# Minibinder mutations against a glutaredoxin domain-containing protein

The target was a glutaredoxin domain-containing protein from Candidatus Methanollivieraceae.

Target sequence: MHKNRRFLAYGNQRFPTIKIFTLPVCPKCHLLMDKMEELGIKFEELTMTDPEPQTELLMNDIYTNVTPVLFLNGRYYTHRDLFDGEYVRENIIKLLEGREVK

Starting binder sequence: SLLSNYVRLFLKIAKENGVSAKSIKSFAKVAFDKGEEKFKQYPKMIKELEKIEKEVEKIPGAKKLLRKVRLLKLLLKKYENQ

Here is the predicted structure of the unmutated complex.
Amino acid sequence: MHKNRRFLAYGNQRFPTIKIFTLPVCPKCHLLMDKMEELGIKFEELTMTDPEPQTELLMNDIYTNVTPVLFLNGRYYTHRDLFDGEYVRENIIKLLEGREVK
Amino acid sequence: SLLSNYVRLFLKIAKENGVSAKSIKSFAKVAFDKGEEKFKQYPKMIKELEKIEKEVEKIPGAKKLLRKVRLLKLLLKKYENQ
């Protein structure tokens, strides 16, 4: 589908809107990042040892200290939203697959 | 700054949930006396927040607010150590 300049701006720009909030010791953070890398998803890692990432979560009503937290498609997903046991939930995988950049 | 925006939101929530106007004003004076970019008074802010924490500990059913107080205290400590 040929579209005007608006589509090209979106298509040519990588939107680094996918963020993962981590801590230095976080096995589940590595599980999520490994899955995202497997899917070819680019993301920004933000460590909660810095105060600015934590302030962002608090401003958005995310009060958990448990990592990871994923920002995807304008929404914050907490550890409970992301995992079923040791597996990334299927709904999260489907959302991530919709963000794959080929 | 994003911190000053969150502190303003926190104080609104605290006022709505029964923290006394005196405690709100005392904390706000320390936090905003010299503008946001001159947030150098983290130890004083933490001290005022501990007064609010003690007040909230006495409010029945304010568990969520108490958690927010304690999380802000931890956040301010992170800014202090930056």
């Amino acid at each position: 589908m040929h579209k005007n300049r608006r589509f090209l701006a979106y298509g040519n720009q990588r939107f680094p809107t996918i963020k993962i909030f981590t801590l230095p010791v976080c096995p589940k953070c590595h599980l999520l990042m490994d899955k995202m890398e497997e899917l070819g998803i680019k993301f920004e890692e933000l460590t909660m040892t810095d105060p600015e990432p934590q302030t962002e979560l608090l401003m958005n009503d995310i009060y958990t200290n448990v990592t990871p937290v994923l920002f995807l498609n304008g929404r914050y997903y907490t550890h409970r939203d992301l995992f079923d046991g040791e597996y990334v939930r299927e709904n999260i995988i489907k959302l991530l697959e919709g963000r794959e950049v080929k | 700054s994003l911190l000053s925006n969150y502190v303003r939101l926190f104080l609104k929530i605290a006022k709505e949930n029964g923290v006394s106007a005196k405690s709100i004003k005392s904390f706000a004076k320390v936090a905003f006396d010299k503008g946001e970019e001159k947030f150098k008074q983290y130890p004083k802010m933490i001290k005022e927040l501990e007064k609010i924490e003690k007040e909230v500990e006495k409010i029945p059913g304010a568990k969520k607010l108490l958690r927010k107080v304690r999380l802000l205290k931890l956040l301010l400590k992170k800014y202090e150590n930056q």

All structures and binding outcomes described here came from computational prediction, and none was measured.

## Binder helices 1 and 4 around target M59 and Y63

Step 1 changed L to K at positions 2 and 9 and L to A at position 71. On helix 1, L2 had rested against target T55, E56 and M59, and L9 against M59; on helix 4, L71 had touched target Y63. Predicted affinity was much higher, and this design became the running best.

The binder shifted on the target. K9 kept the M59 contact and hydrogen-bonded to target N60, A71 formed a backbone hydrogen bond with target T55, and binder F10 reached M59. K2 lay near the like-charged target K19. The new pose may have been a better fit, but no single mutation could be credited.

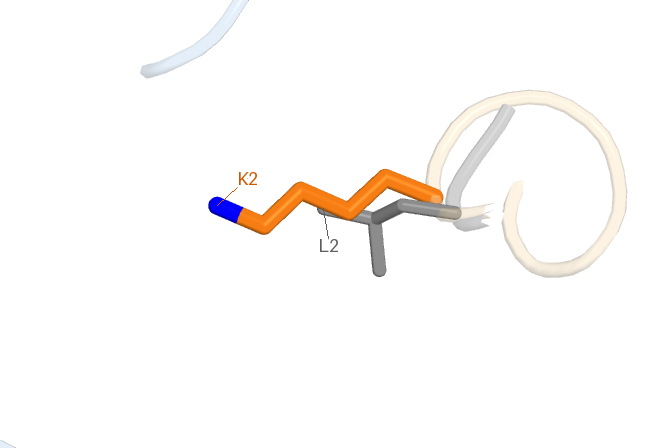
L to K at position 2, with the old binder laid onto the new pose; old side chains are gray, new ones orange and target residues blue, though none is near enough to appear here. Throughout, dashed lines are the polar contacts of just the one model drawn; a bond that most other predictions lack is treated as absent in the text.

Step 2 combined K to N at position 9, R to A at position 67 and K to P at position 68. K9 had touched target M59 and N60, and R67 target L58 and Y63. K68 had contacted target L58, M59 and Y63 and formed a salt bridge with D61. The variant was expected to be a far weaker binder. No reliable pose emerged; lost side-chain contacts and a helix-disrupting proline were both plausible causes.

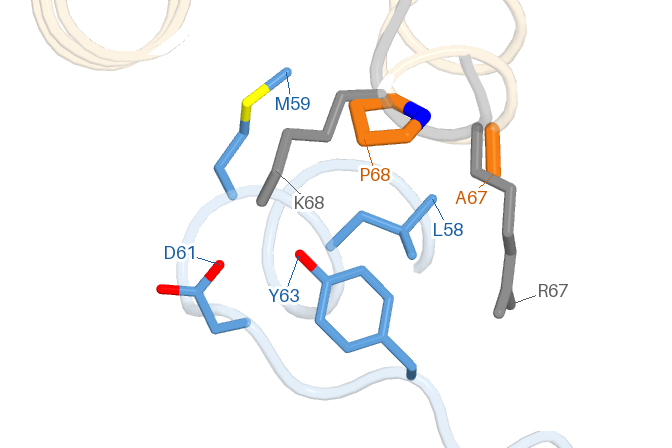
K to P at position 68 and R to A at position 67, laid onto the earlier pose beside target L58, M59, D61 and Y63.

Step 3 changed K to M at position 64, R to M at position 67 and K to F at position 68, all helix 4 residues that had touched target Y63. The predicted effect was strongly negative. M64 stayed on Y63, the binder's M67 met target Y63 and T64 but left L58, and F68 touched only L58. Losing the polar bonds of R67 and K68 probably contributed, despite a new salt bridge from binder K9 to target D61.

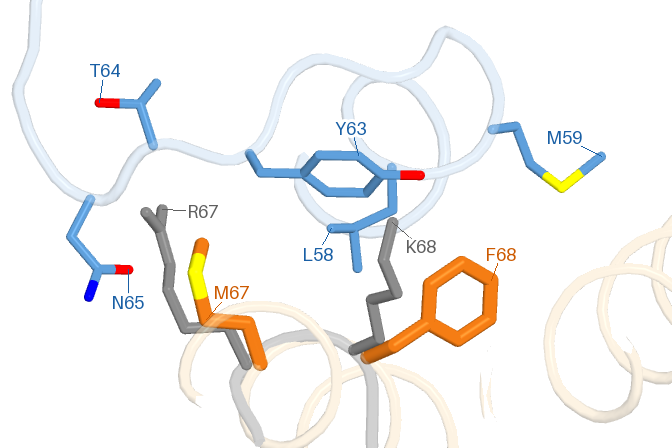
R to M at position 67 and K to F at position 68 near target L58, M59, Y63, T64 and N65, with the old binder laid onto the new pose.

In step 4, K to N at position 9 and R to A at position 67 returned, alongside P to S at position 60, a loop site without lasting target contact. K9 had hydrogen-bonded to target N60, and R67 to the backbone of target Y63. Predicted affinity was lower. N9 only grazed target M59, A67 touched just L58, and S60 stayed clear, suggesting that the shorter side chains at 9 and 67 lacked reach.

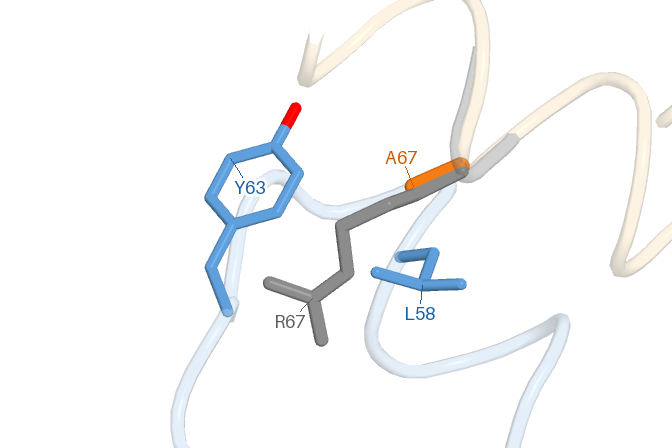
R to A at position 67, with target L58 and Y63.

## The target helix from P51 to M59

Step 5 changed L to A at position 75, where the helix 4 leucine had lain against target P51, E52 and T55. This was predicted to destabilize the complex severely. A75 reached only P51. Alanine probably left a gap in the nonpolar packing, for which a new hydrogen bond from binder Y6 to target E56 did not compensate.

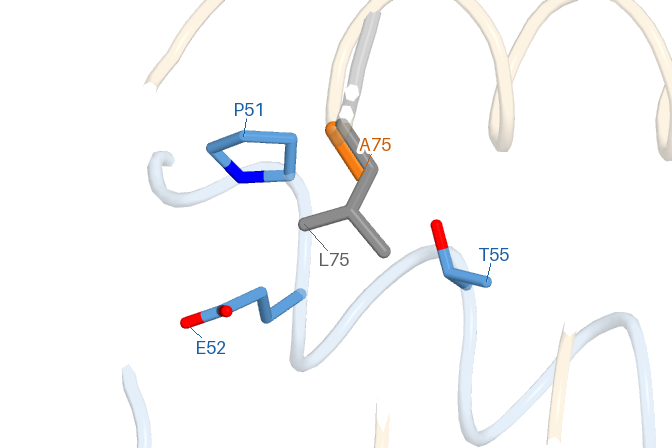
L to A at position 75, with target P51, E52 and T55.

Step 6 introduced L to V at position 72, L to E at position 74 and K to Q at position 78. L72 had brushed target T55 and M59, L74 had brushed P51, and K78 had touched P51 and formed a salt bridge with E52. A much weaker binder was expected. V72 and E74 remained marginal, Q78 kept only P51, and binder R67 lost target Y63. Removing a positive charge and adding a negative one may have suited this acidic region poorly.

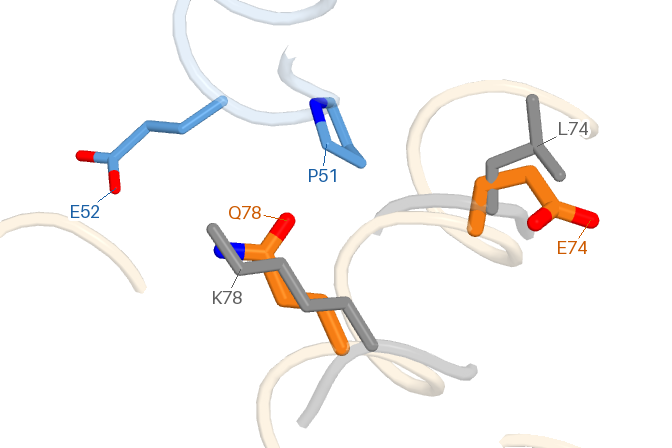
K to Q at position 78 and L to E at position 74, with target P51 and E52.

Step 7 changed only K to W at position 78, replacing the lysine beside target P51 and E52. Predicted affinity fell sharply. The model could not place the binder with confidence, so any explanation was tentative, but a bulky, neutral ring may have fitted poorly where a flexible, charged chain had been.

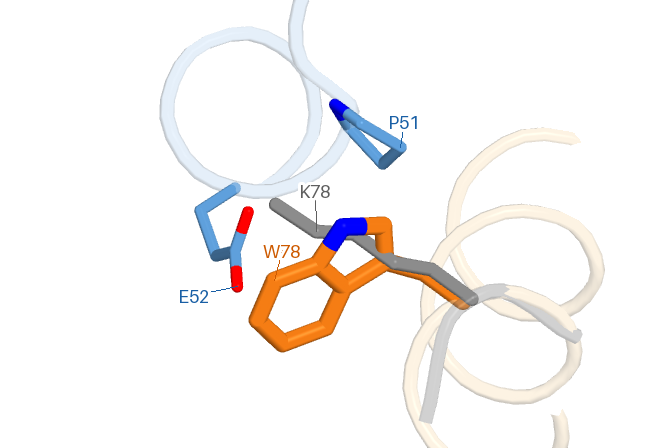
K to W at position 78, laid onto the earlier pose beside target P51 and E52.

Step 8 combined Y to L at position 6, R to H at position 67 and L to F at position 72. Y6 had covered target T55, E56 and M59, R67 had spanned L58 and Y63, and L72 had made only glancing contact. The predicted effect was strongly negative. L6 retained E56 and M59 and F72 settled against M59, but H67 touched only L58. Binder K68 and A71 also lost hydrogen bonds, suggesting that helix 4 was seated less well.

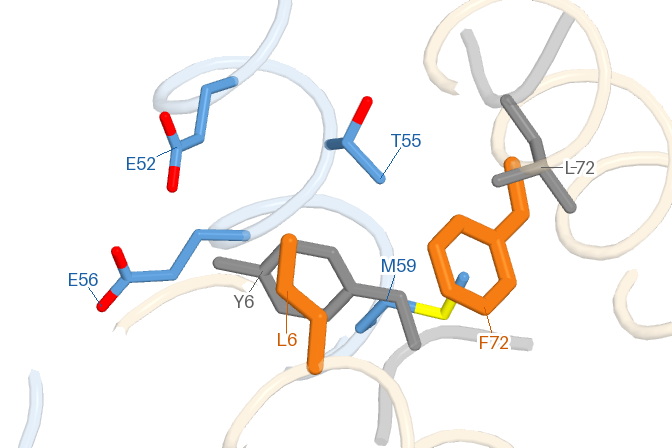
Y to L at position 6 and L to F at position 72, with target E52, T55, E56 and M59.

## Helix 4 beside target L58 and Y63

Step 9 changed R to I at position 67, where arginine had touched target L58 and Y63 and hydrogen-bonded to the Y63 backbone. The mutation was predicted to destabilize the complex. I67 contacted L58 alone, and binder A71 lost its bond to target T55. The short, branched side chain apparently could not extend to Y63.

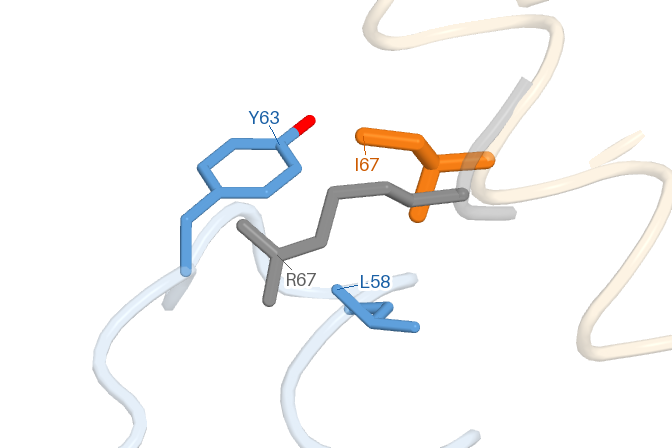
R to I at position 67, with target L58 and Y63.

Step 10 replaced the same arginine between target L58 and Y63, changing R to F at position 67. The result was expected to be a weaker binder. F67 also touched only L58, although binder L74 moved against target P51. Bulk alone seemed insufficient, perhaps because the rigid ring could not turn toward Y63.

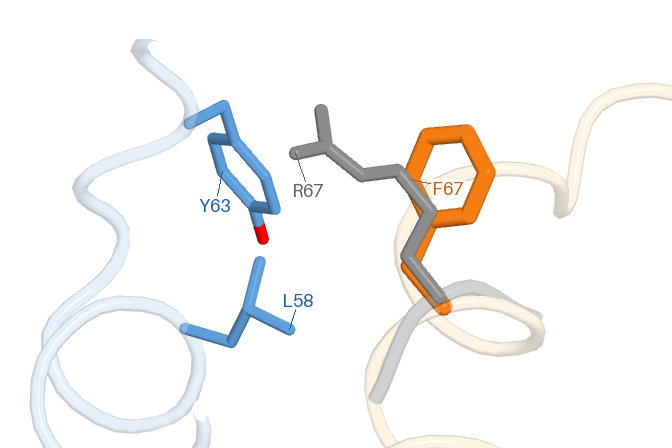
R to F at position 67, with target L58 and Y63.

Step 11 changed K to M at position 64, R to P at position 67 and L to V at position 75. K64 and R67 had both touched target Y63, and L75 had covered P51, E52 and T55. Predicted affinity was far lower. M64 scarcely reached Y63, P67 met only L58, and V75 lost T55. Thinner packing and a proline within the helix could each have contributed.

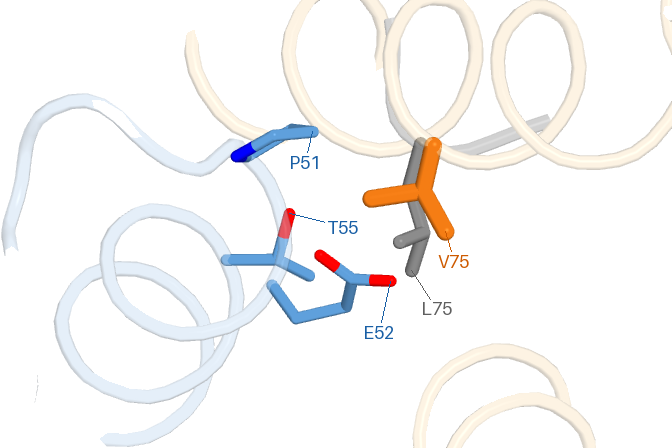
L to V at position 75, with target P51, E52 and T55.

Step 12 changed R to L at position 67, again replacing the side chain that spanned target L58 and Y63. The predicted effect was neutral, and the running best kept its arginine. L67 made no hydrogen bond but, unlike isoleucine and phenylalanine, touched both target residues. Reaching both therefore appeared to matter more than charge or the hydrogen bond.

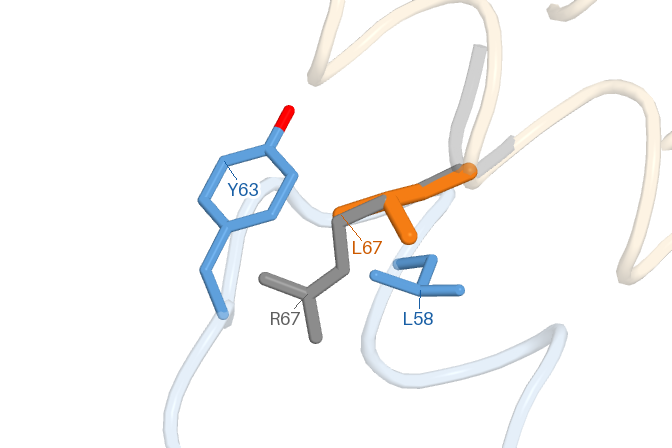
R to L at position 67, with target L58 and Y63.

## Helix 1 and the edges of the interface

Step 13 changed I to A at position 13, a helix 1 site with no persistent target contact. The mutation was predicted to stabilize the complex, and the variant became the running best. A13 also stayed off the target, while binder Y6 gained a hydrogen bond to target E52. The effect was presumably indirect, and the contacts did not establish its cause.

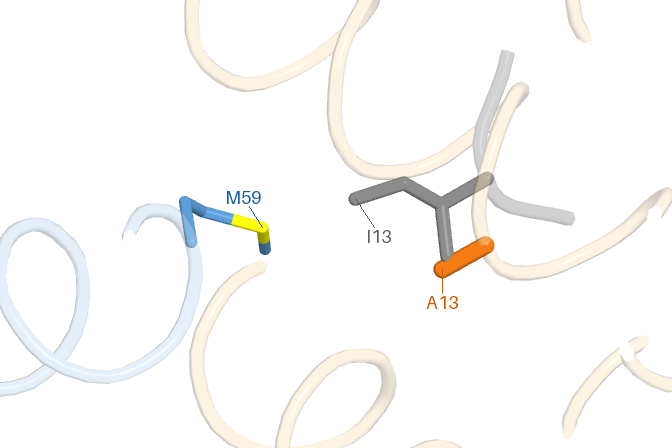
I to A at position 13, with target M59.

Step 14 combined Y to W at position 6 with K to E at positions 64 and 68. Y6 had touched target E52, T55, E56 and M59, both lysines had touched Y63, and K68 had paired with D61. A far weaker binder was expected, and no dependable pose was found. Repulsion between E68 and target D61 was plausible, though the other mutations could not be excluded.

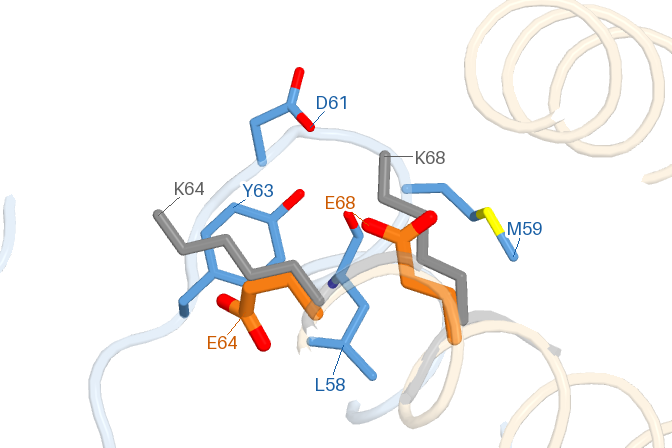
K to E at positions 68 and 64, laid onto the earlier pose beside target L58, M59, D61 and Y63.

Step 15 changed K to R at position 78, whose lysine now touched only target P51. Predicted affinity was essentially unchanged, so the mutation was not retained. R78 made the same contact, suggesting that either long, positively charged side chain suited the site.

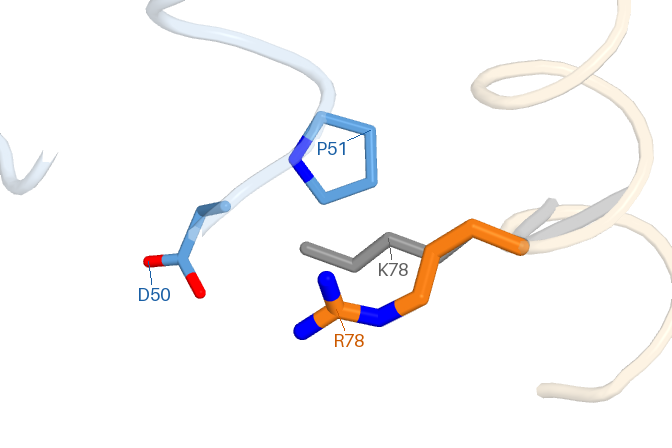
K to R at position 78, with target D50 and P51.

Step 16 changed K to R at position 9, where lysine had lain on target M59 and hydrogen-bonded to N60. The variant was expected to bind about as well, and lysine stayed. R9 kept M59 but not the N60 bond, and binder Y6 and Y79 lost their hydrogen bonds to target E52. These bonds thus appeared dispensable.

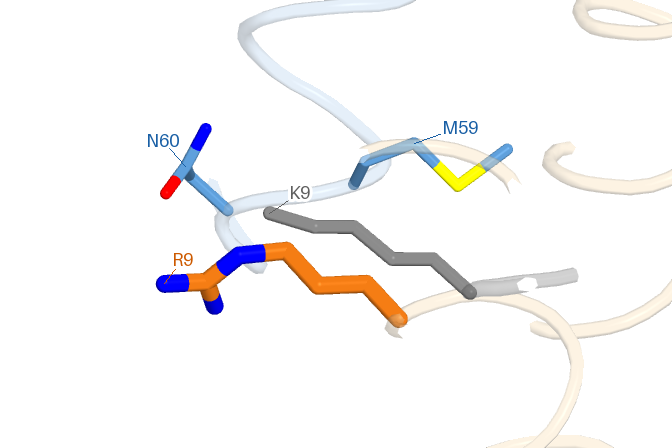
K to R at position 9, with target M59 and N60.

Step 17 changed K to F at position 64, which had rested against target Y63. The predicted effect was negligible, and the running best stood. F64 also lay against Y63, so an aromatic ring seemed to offer no more than the lysine's hydrocarbon stem.

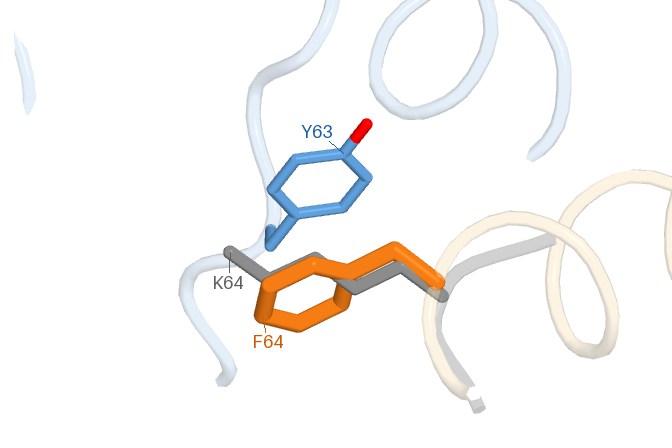
K to F at position 64, with target Y63.

Step 18 changed Y to A at position 6, removing a ring that had touched target E52, T55, E56 and M59. Predicted affinity stayed about level, and tyrosine was kept. A6 only skimmed T55 and M59, but binder K78 regained its salt bridge with target E52, and binder Y79 also settled against E52. Those gains may have offset the loss.

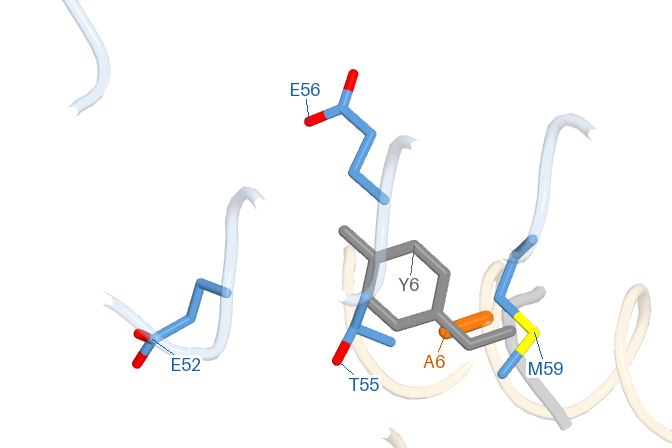
Y to A at position 6, with target E52, T55, E56 and M59.

Step 19 combined Y to W at position 6, L to F at position 75 and K to E at position 78. Y6 and L75 had both touched target E52 and T55, and L75 and K78 had touched P51. The mutations were predicted to destabilize the complex greatly. No credible pose resulted; crowding by the larger rings or repulsion between E78 and target E52 could have been responsible.

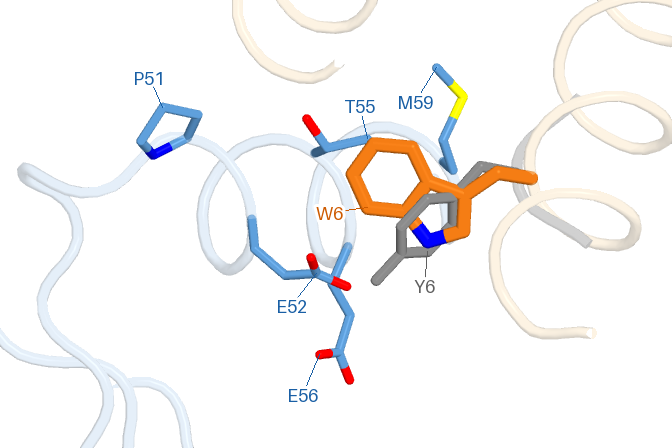
Y to W at position 6, laid onto the earlier pose beside target P51, E52, T55, E56 and M59.

## The resulting design and the target's preferences

The overall best was the step 13 design, carrying L to K at positions 2 and 9, L to A at position 71 and I to A at position 13. Its interface was modelled with confidence, and its predicted affinity was much higher than that of the starting binder.

Final binder sequence: SKLSNYVRKFLKAAKENGVSAKSIKSFAKVAFDKGEEKFKQYPKMIKELEKIEKEVEKIPGAKKLLRKVRALKLLLKKYENQ

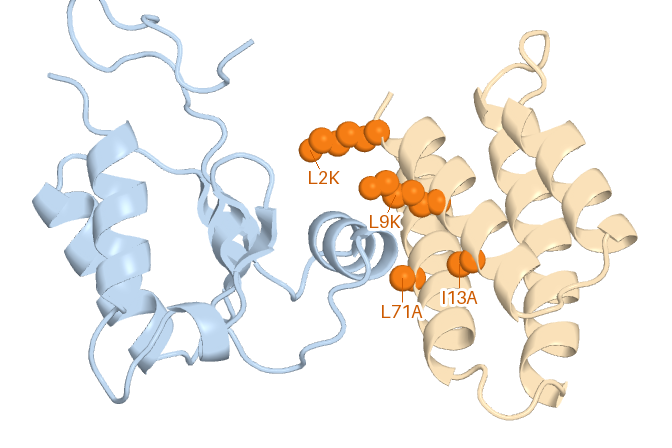
The whole final complex, with the target pale blue, the binder pale orange and side chains that differ from the start as orange spheres.

The predictions favored binder helices 1 and 4 lying against the target stretch from P51 to Y63, with helix 4 holding the most sensitive positions. They favored leucine at binder position 75, covering target P51, E52 and T55; arginine or leucine at 67, reaching target L58 and Y63; and lysine or arginine at 78, beside target P51. Lysine at 68, paired with target D61, also appeared important, although it was never changed alone.

On helix 1, lysine or arginine suited position 9 against target M59, and alanine was preferred to isoleucine at 13. K2 and A71 were supported only as part of a combination. Position 6 tolerated alanine despite the tyrosine's broad contacts, and position 64 tolerated phenylalanine.

The predictions disfavored alanine at 75, isoleucine or phenylalanine at 67 and tryptophan at 78. On the less direct evidence of combined mutations, they also argued against proline within helix 4, tryptophan at 6 and acidic side chains near target E52 and D61.